Mutations in a minibinder against a cupin type-2 domain-containing protein

The target was a cupin type-2 domain-containing protein, possibly a single domain of it.

Target sequence: MEIRRLDRANLTPAYGILGERLQPWDALNAPFEGAWCVISGGGESTPHSHHEYEIFIAMAGRSTLVVDGTSHEFIAGDIVQLPPGCTHKVVNDHQEDFEYYGIWWDSDMSDAFLARHHKEKA

Starting binder sequence: HSLTFEELKQMVEGIDLKNPRFQKFKQFAEQLMQDYEQFLEENGVEEDGEPSEENQLAKDFMMGLLQLLFQILLQFAEREEAEQ

Predicted structure:
């Protein structure tokens, strides 16, 4: 197994916050995409929507998750599934960094993953 | 090379965290390991030959999520050591 530590030096700007994409990672063959996301104190992600299923895993700190205009407390240890097509953003009104991991997938990703595994077994 | 489930299980169980918020993540990872073991046993995945496509997707999703949670837990452990 390759261990890939979350390192702030690898973070790049995306969606108004800092992120590191999960893929590509040769040691991890999984049917989902993902990113480690860090929101500095007073920051927030750019609102966006997409058709993929998405799960957020809160890793550190506290935040407000806004989904279709409705606010939800989102703190370390929380796991949420975002409805496909919702408009969402994560708001950090606290001083300390908020960290979460997002994973997302759709039926096309699942089909491509199965097709790739089928060829490797053949 | 990838960790086997047994190697991953031993590494997660060996992580010692003091912060209760990080312990909540470890407890989540441990629950997922139990669910994965139950899934494998109930469906005969990997040890009994070639699983169905649905079972292969579920196995790889759970195993991928466990590997990700381990990386997160390892970072929490390293942060606690650096802050002592």
């Amino acid at each position: 197994m390759e261990i890939r530590r979350l390192d702030r030096a690898n973070l790049t700007p995306a969606y108004g916050i800092l992120g590191e994409r999960l893929q590509p990672w040769d040691a991890l063959n999984a049917p989902f995409e993902g990113a480690w996301c860090v929101i500095s104190g007073g920051g927030e992600s750019t609102p966006h929507s997409h058709h993929e299923y998405e799960i957020f895993i809160a890793m550190a700190g506290r935040s407000t998750l806004v989904v279709d205009g409705t606010s939800h407390e989102f703190i370390a240890g929380d796991i949420v599934q975002l409805p496909p097509g919702c408009t969402h953003k994560v708001v950090n009104d606290h001083q300390e960094d908020f960290e979460y991991y997002g994973i997302w997938w759709d039926s096309d990703m699942s089909d491509a993953f199965l097709a790739r595994h089928h060829k490797e077994k053949a | 090379h990838s960790l086997t489930f047994e190697e991953l299980k031993q590494m997660v169980e060996g992580i010692d965290l003091k912060n209760p918020r990080f312990q909540k993540f470890k407890q989540f990872a441990e629950q997922l390991m139990q669910d994965y073991e139950q899934f494998l046993e109930e469906n005969g995945v990997e040890e009994d030959g070639e699983p169905s496509e649905e079972n292969q997707l579920a196995k790889d999703f759970m195993m991928g999520l466990l590997q990700l949670l381990f990386q997160i837990l390892l970072q929490f452990a390293e942060r606690e050591e650096a802050e002592q």

All structures and effects on binding described here were computed, not measured.

Step 1. From what the model said, Glu53→Leu with Leu65→Lys likely diminished binding. In the starting design, which served as the baseline, binder Glu53 rested against target Leu114, while binder Leu65 grazed target Phe32, Ile57 and Ile103. The variant could not be placed reliably, so its contacts were unknown. A charged lysine beside that nonpolar patch was a plausible cause, but neither mutation was tested alone. Both were dropped.

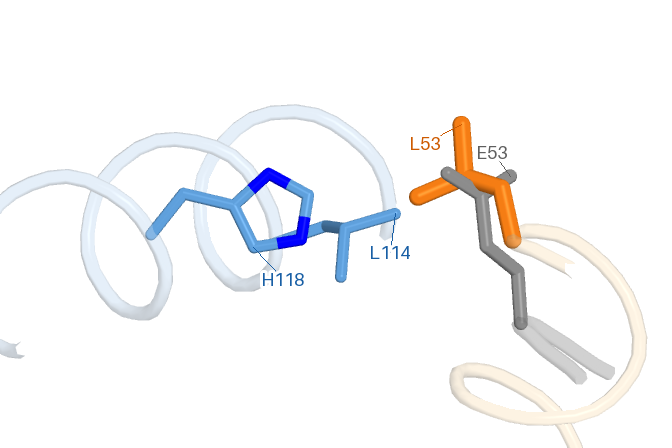
Glu53→Leu near target Leu114 and His118, with the old side chain in gray, the new one in orange and target residues in blue. Only one of the repeated predictions is pictured each time, with dashes for its possible hydrogen bonds; only those that persist from model to model count as bonds in the text.

Step 2. Leu65→Pro with Gln71→Gly gave a large loss in predicted affinity and was rejected. Binder Gln71 had lain against target Ile3 and Trp25 and hydrogen-bonded to the backbone of target Arg4. Glycine had no side chain to do either job, and both proline and glycine tend to destabilize a helix such as the binder's third, which held these positions. No dependable pose emerged, and either mutation could have been responsible.

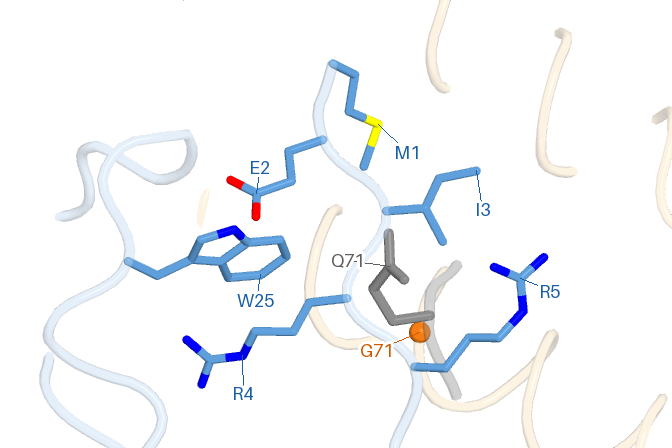
Gln71→Gly, with the variant laid onto the earlier design's pose, beside target Met1 through Arg5 and Trp25.

Step 3. The predicted effect of Gln75→Arg with Glu78→Arg was that binding got weaker. Further along the third helix, binder Gln75 had touched target Leu6 and hydrogen-bonded to its backbone, and binder Glu78 had formed a salt bridge with target Arg5. The variant's placement was uncertain, but two new positive charges near an arginine-rich stretch of the target suggested repulsion. The baseline stayed unchanged.

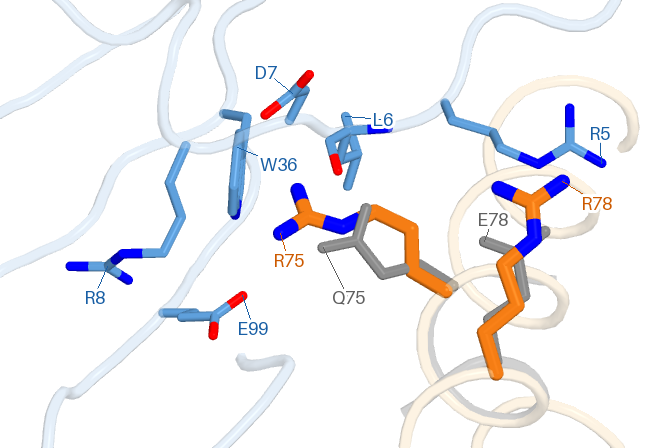
Gln75→Arg and Glu78→Arg, with the variant laid onto the earlier design's pose, near target Arg5, Leu6, Arg8 and Glu99.

Step 4. In the model, Phe70→Tyr with Leu74→Thr likely left complex formation unaffected. Both original side chains, a turn apart on the binder's third helix, had leaned on target Ile3. Of their more polar replacements, Tyr70 only brushed target Met1 and Thr74 made no lasting contact, which suggested that this nonpolar cover for the target's N-terminus contributed little. The pair was not kept.

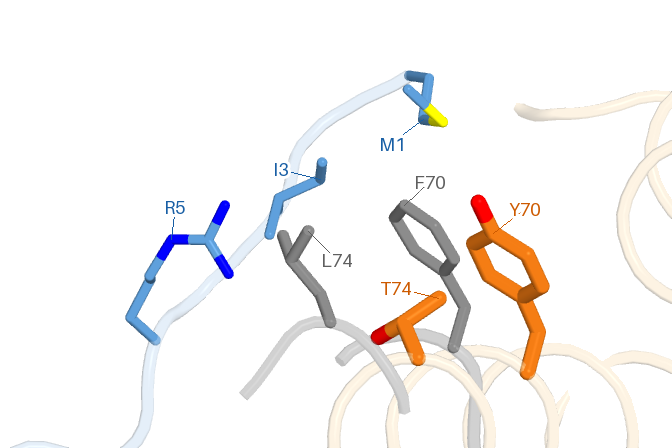
Phe70→Tyr and Leu74→Thr beside target Met1, Ile3 and Arg5.

Step 5. Gly64→Ala had no clear predicted effect on binding. In the middle of the binder's third helix, glycine had made only glancing contact with target loop residues Leu28, Ala30 and Phe32. The added methyl group settled against target Ala30 and Phe32, and binder Leu65 also engaged target Phe32, while binder Glu53 lost target Leu114. There was apparently room for alanine, but the baseline kept glycine.

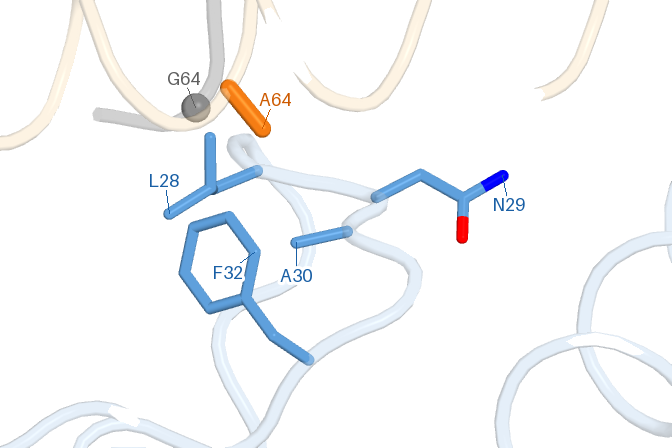
Gly64→Ala against target Leu28, Asn29, Ala30 and Phe32.

Step 6. The computed binding call for Gly64→Tyr was a loss. The model found no trustworthy arrangement of this complex. Since glycine already lay close to the target loop and alanine had been tolerated, the likeliest explanation was that an aromatic ring exceeded the available space. The mutation was discarded.

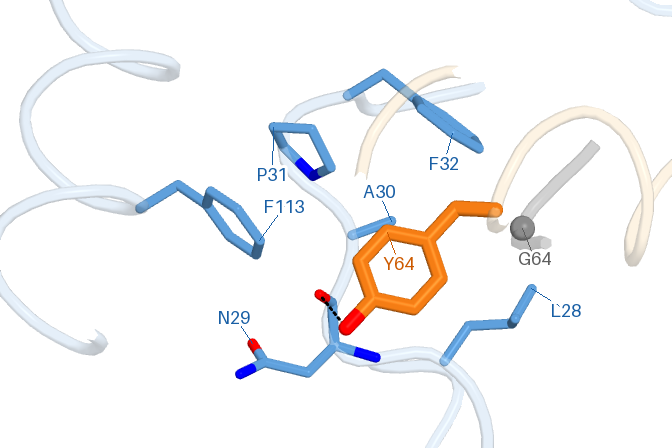
Gly64→Tyr beside the target loop from Leu28 to Phe32, and target Phe113.

Step 7. According to the model, Phe25→Val likely enhanced binding by a large margin, and the variant became the baseline. On the binder's second helix, phenylalanine had contacted target Ile57 and Met59; valine kept Ile57 and exchanged Met59 for Gly77 and Ile79. Far from the mutation, binder Glu50, Glu53 and Gln56 picked up target Lys121, His118 and His117, respectively. These distant contacts suggested that, among the neighbors it then had, a smaller residue let the whole binder seat differently.

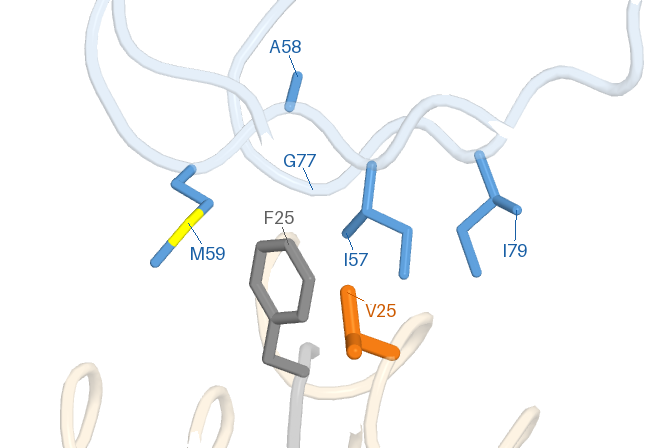
Phe25→Val among target Ile57, Ala58, Met59, Gly77 and Ile79.

Step 8. Lys24→Arg left predicted affinity at parity. On the second helix, lysine had skimmed target Gly77, Asp78 and Ile79, whereas arginine formed a salt bridge with Asp78. Elsewhere, binder Ile72 gained target Ile57, but binder Glu50 and Leu68 lost packing against target Lys121 and Ile103, respectively. Those losses may have offset the new charge pair, and arginine was not adopted.

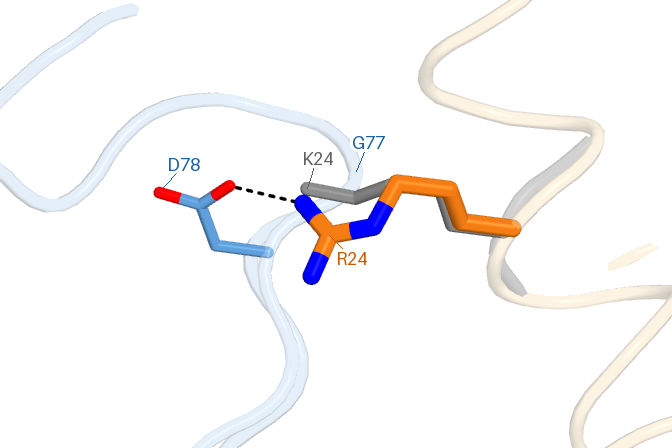
Lys24→Arg next to target Gly77 and Asp78.

Step 9. With Glu53→Ala, predicted binding was neither stronger nor weaker. Near the start of the third helix, glutamate had touched target Leu114 and hydrogen-bonded to target His118. Alanine retained only Leu114, which binder Leu57 now reached as well. The hydrogen bond therefore seemed dispensable, and this tolerance pointed toward Lys65 as the problem in step 1, without proving it. Glu53 remained in the baseline.

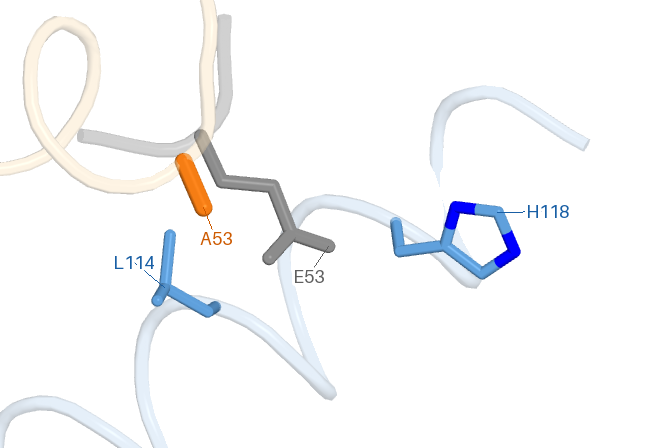
Glu53→Ala facing target Leu114 and His118.

Step 10. Glu50→Pro was expected to make no difference to complex formation. In the binder loop leading into the third helix, glutamate had formed a salt bridge with target Lys121. Proline had no persistent contact with the target, and binder Gln56 also parted from target His117. A peripheral salt bridge competes with water, which may explain why removing this one mattered so little. Proline was not carried forward.

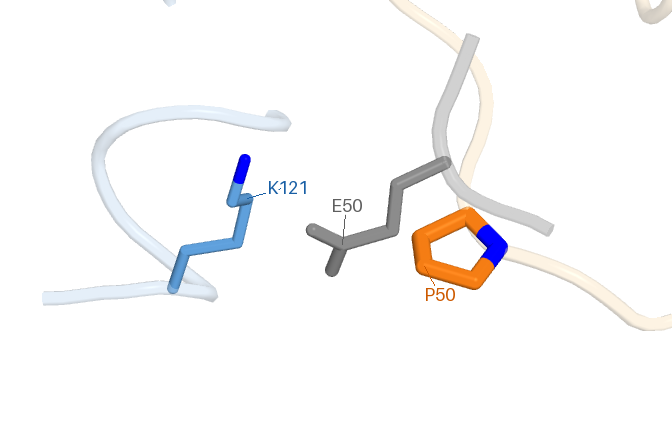
Glu50→Pro near target Lys121.

Step 11. The predicted effect of Phe22→Tyr with Phe28→Tyr on binding was essentially null. Each mutation added a hydroxyl to a ring on the binder's second helix. Tyr22 lost the contact that phenylalanine had made with target Ala76, while Tyr28 preserved the one with target Ile79. Gains and losses elsewhere, including a new hydrogen bond from binder Gln75 to target Tyr101, may have balanced out. Both phenylalanines stayed.

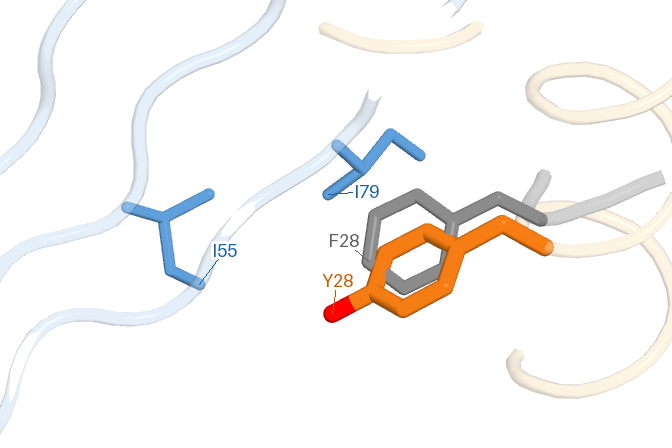
Phe28→Tyr beside target Ile55 and Ile79.

Step 12. For Leu57→Met, the modelled binding call was no change. From the third helix, leucine had contacted target Pro31 and Ser110, and the longer, more flexible methionine extended this to Phe113 and Leu114. The salt bridge between binder Glu50 and target Lys121 disappeared. Either nonpolar side chain seemed adequate for this patch, and the baseline retained leucine.

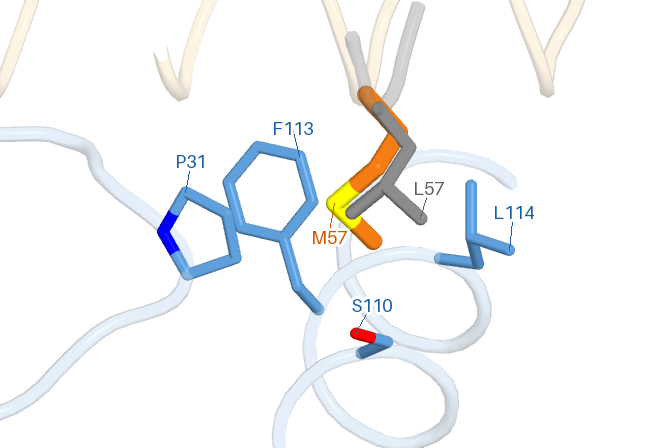
Leu57→Met among target Pro31, Ser110, Phe113 and Leu114.

Step 13. The model indicated that Leu68→Tyr likely diminished binding. Leucine, in the middle of the third helix, had nestled against target Leu22, Tyr101 and Ile103. Tyrosine kept these, added target Phe32 and hydrogen-bonded to the backbone of target Ala35 and Gly102. However, binder Ile72, Gln75 and Glu78 lost packing against target Met59, Leu6 and Arg5, respectively, and binder Arg79 approached the like charge of target Arg8. The larger ring may have displaced the rest of the helix, and it was rejected.

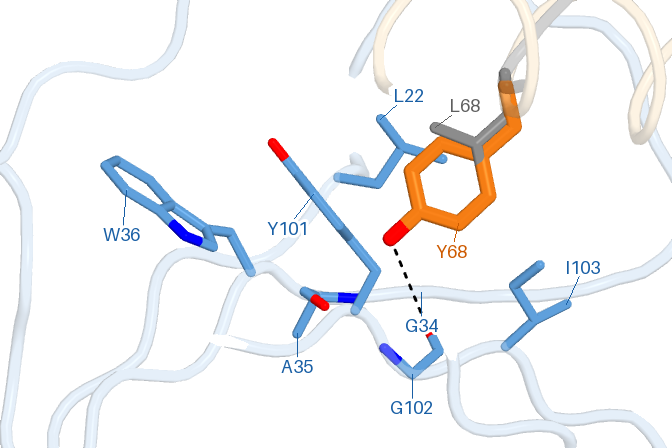
Leu68→Tyr surrounded by target Leu22, Ala35, Tyr101, Gly102 and Ile103.

Step 14. Arg21→Tyr brought a loss in predicted affinity. From the second helix, arginine had touched target Ile75, hydrogen-bonded to the backbone of target Ala76 and paired with target Asp78. Tyrosine lay against Ile75 and Ala76 but made neither polar interaction, and binder Val25 lost target Ile57. This part of the target apparently preferred a positively charged hydrogen-bond donor to a neutral ring, so arginine stayed.

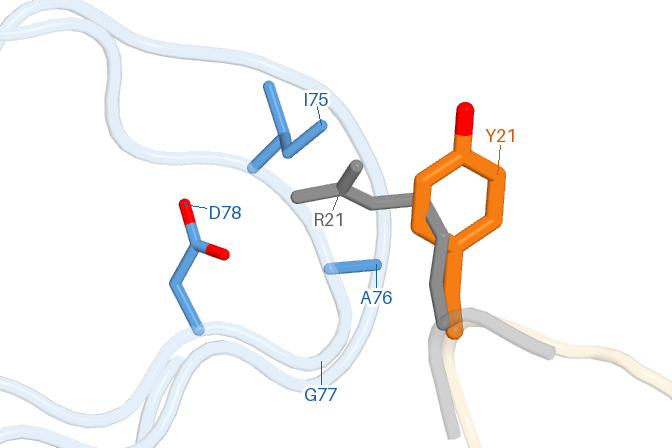
Arg21→Tyr alongside target Ile75, Ala76, Gly77 and Asp78.

Step 15. Asp60→Ala with Ile72→Ala was predicted to make binding stronger, and both third-helix mutations entered the baseline. Asp60 had touched target Phe113; Ala60 kept that contact and added target Pro31. Ile72 had touched target Met59 and Tyr101; Ala72 kept only Met59. Binder Phe22 and Phe76 both gained target Gly77, although binder Val25 lost target Ile57. Removing a charge from a nonpolar patch, relieving crowding near target Met59, or both could have helped, since the mutations were not tested separately.

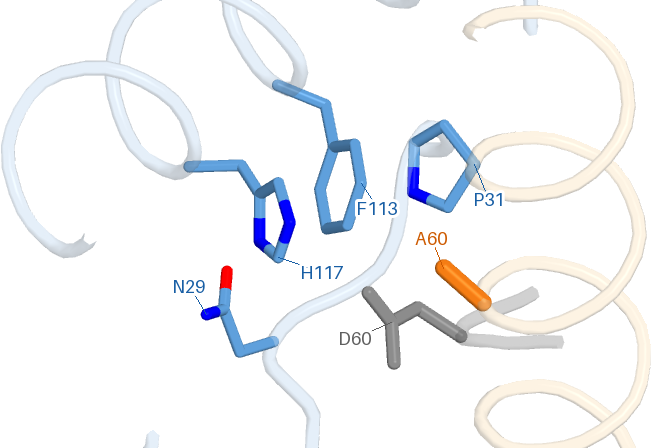
Asp60→Ala near target Asn29, Pro31, Phe113 and His117.

Step 16. As modelled, Gln75→Phe likely left complex formation much as it was. In the new baseline, glutamine touched target Met59 and hydrogen-bonded to target Tyr101. Phenylalanine gave up that bond for a broader contact with target Trp36, Met59 and Ala60, while binder Arg79 lost its hold on the Met59 backbone and on Ala60. The exchange of polar for nonpolar interactions appeared roughly even, and glutamine was retained.

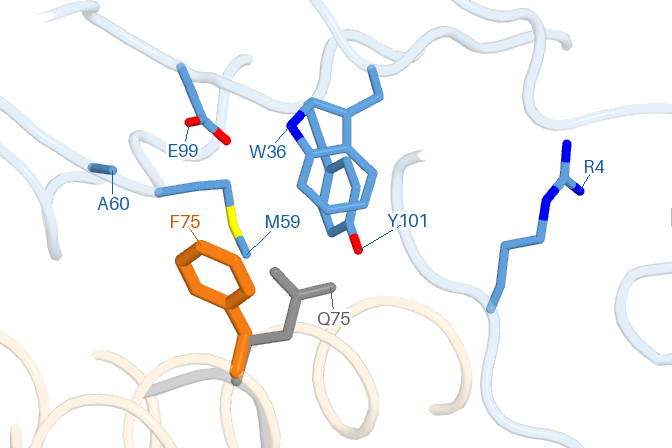
Gln75→Phe among target Trp36, Met59, Ala60 and Tyr101.

Step 17. Phe61→Tyr was predicted to be neutral for binding. Both rings, projecting from the third helix, fitted against target Pro31, Phe32 and Trp105, and the tyrosine hydroxyl added a hydrogen bond to target Ser110. That bond may only have repaid the cost of taking the hydroxyl out of water. The baseline was not altered.

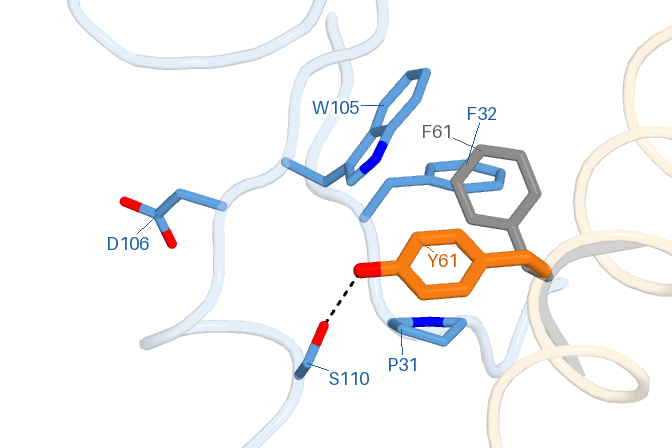
Phe61→Tyr against target Pro31, Phe32, Trp105 and Ser110.

Step 18. The computed call for Leu57→Val with Phe61→Tyr was no change in binding. The shorter valine kept target Pro31, Ser110 and Leu114 but no longer reached Phe113. Tyr61 held the same nonpolar partners as phenylalanine, this time without bonding to target Ser110. Together with steps 12 and 17, this suggested some latitude in side-chain shape across the patch. Neither mutation was kept.

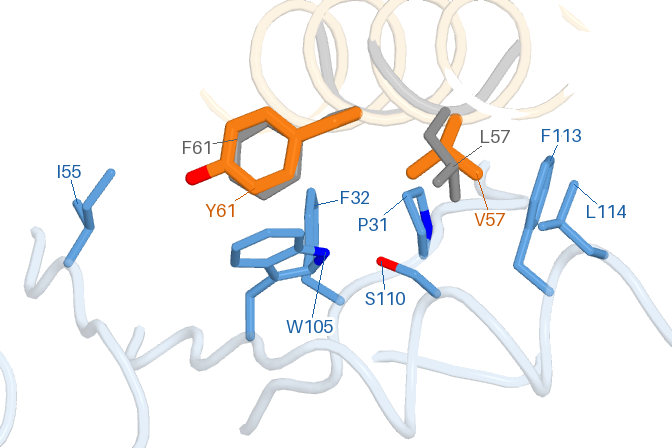
Leu57→Val and Phe61→Tyr near target Pro31, Phe32, Trp105, Ser110, Phe113 and Leu114.

Step 19. From what the model said, Val25→Phe likely enhanced binding, and it became the baseline. Valine had by now been touching only target Gly77, whereas phenylalanine spanned Ile57, Gly77 and Ile79. Binder Leu68 also gained target Leu28 and Phe32. This reversed step 7, but in a binder that now carried Ala60 and Ala72. Because the original Phe25 and Ile72 had both contacted target Met59, they may have crowded each other, so that shrinking either helped and Ala72 left room for the ring. That explanation remained an inference.

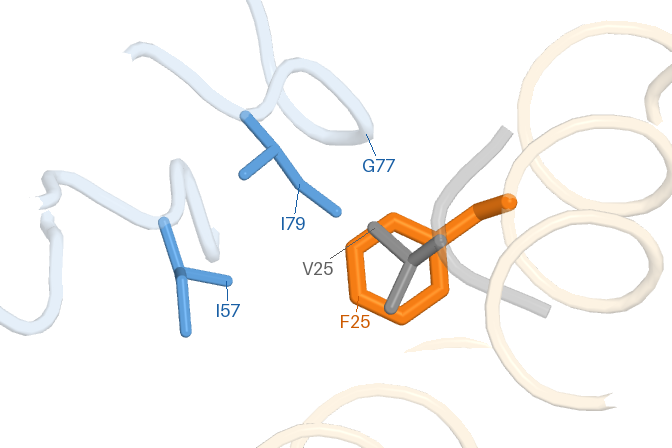
Val25→Phe against target Ile57, Gly77 and Ile79.

The best design was the variant from step 19, which had a confidently modelled interface and was predicted to bind far better than the start. With Phe25 restored, it differed from the starting sequence only by Asp60→Ala and Ile72→Ala.

Final binder sequence: HSLTFEELKQMVEGIDLKNPRFQKFKQFAEQLMQDYEQFLEENGVEEDGEPSEENQLAKAFMMGLLQLLFQALLQFAEREEAEQ

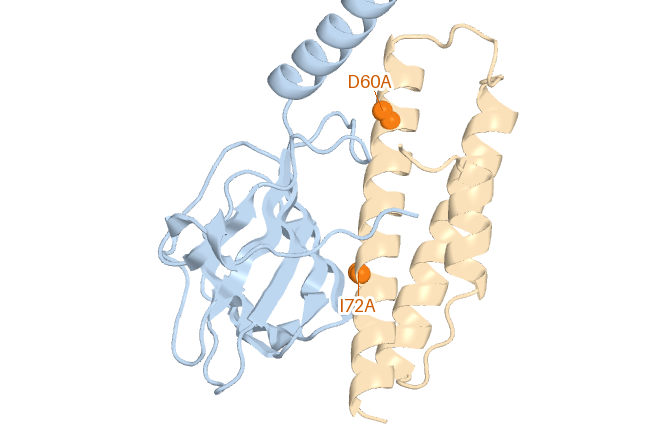
The whole final complex, with the target in pale blue, the binder in pale orange and the side chains that differ from the start as orange spheres.

Overall, the predictions favored a closely fitted nonpolar face on the binder's second and third helices. Binder position 61 carried an aromatic ring against target Pro31, Phe32 and Trp105, position 57 tolerated leucine, methionine or valine beside target Leu114, and position 68 did better with leucine than tyrosine against target Leu22 and Tyr101. Small residues suited the spaces between: glycine or alanine at binder position 64, and alanines at 60 and 72 as a pair. Against target Ile57, Gly77 and Ile79, binder position 25 favored phenylalanine when those two alanines were present and valine when they were not.

Among polar residues, the clearest predicted preference was for binder Arg21 opposite target Asp78. Binder Gln71, bonded to the target's N-terminal backbone, and binder Glu78, paired with target Arg5, also looked worth keeping, although each was changed only alongside another mutation. The predictions argued against tyrosine at binder positions 21, 64 and 68 and, on the evidence of paired mutations, against lysine or proline at 65, glycine at 71 and arginines at 75 and 78. Extra salt bridges and hydrogen bonds at the edges brought no predicted gain; the model favored side chains sized to fit both the target and their binder neighbors.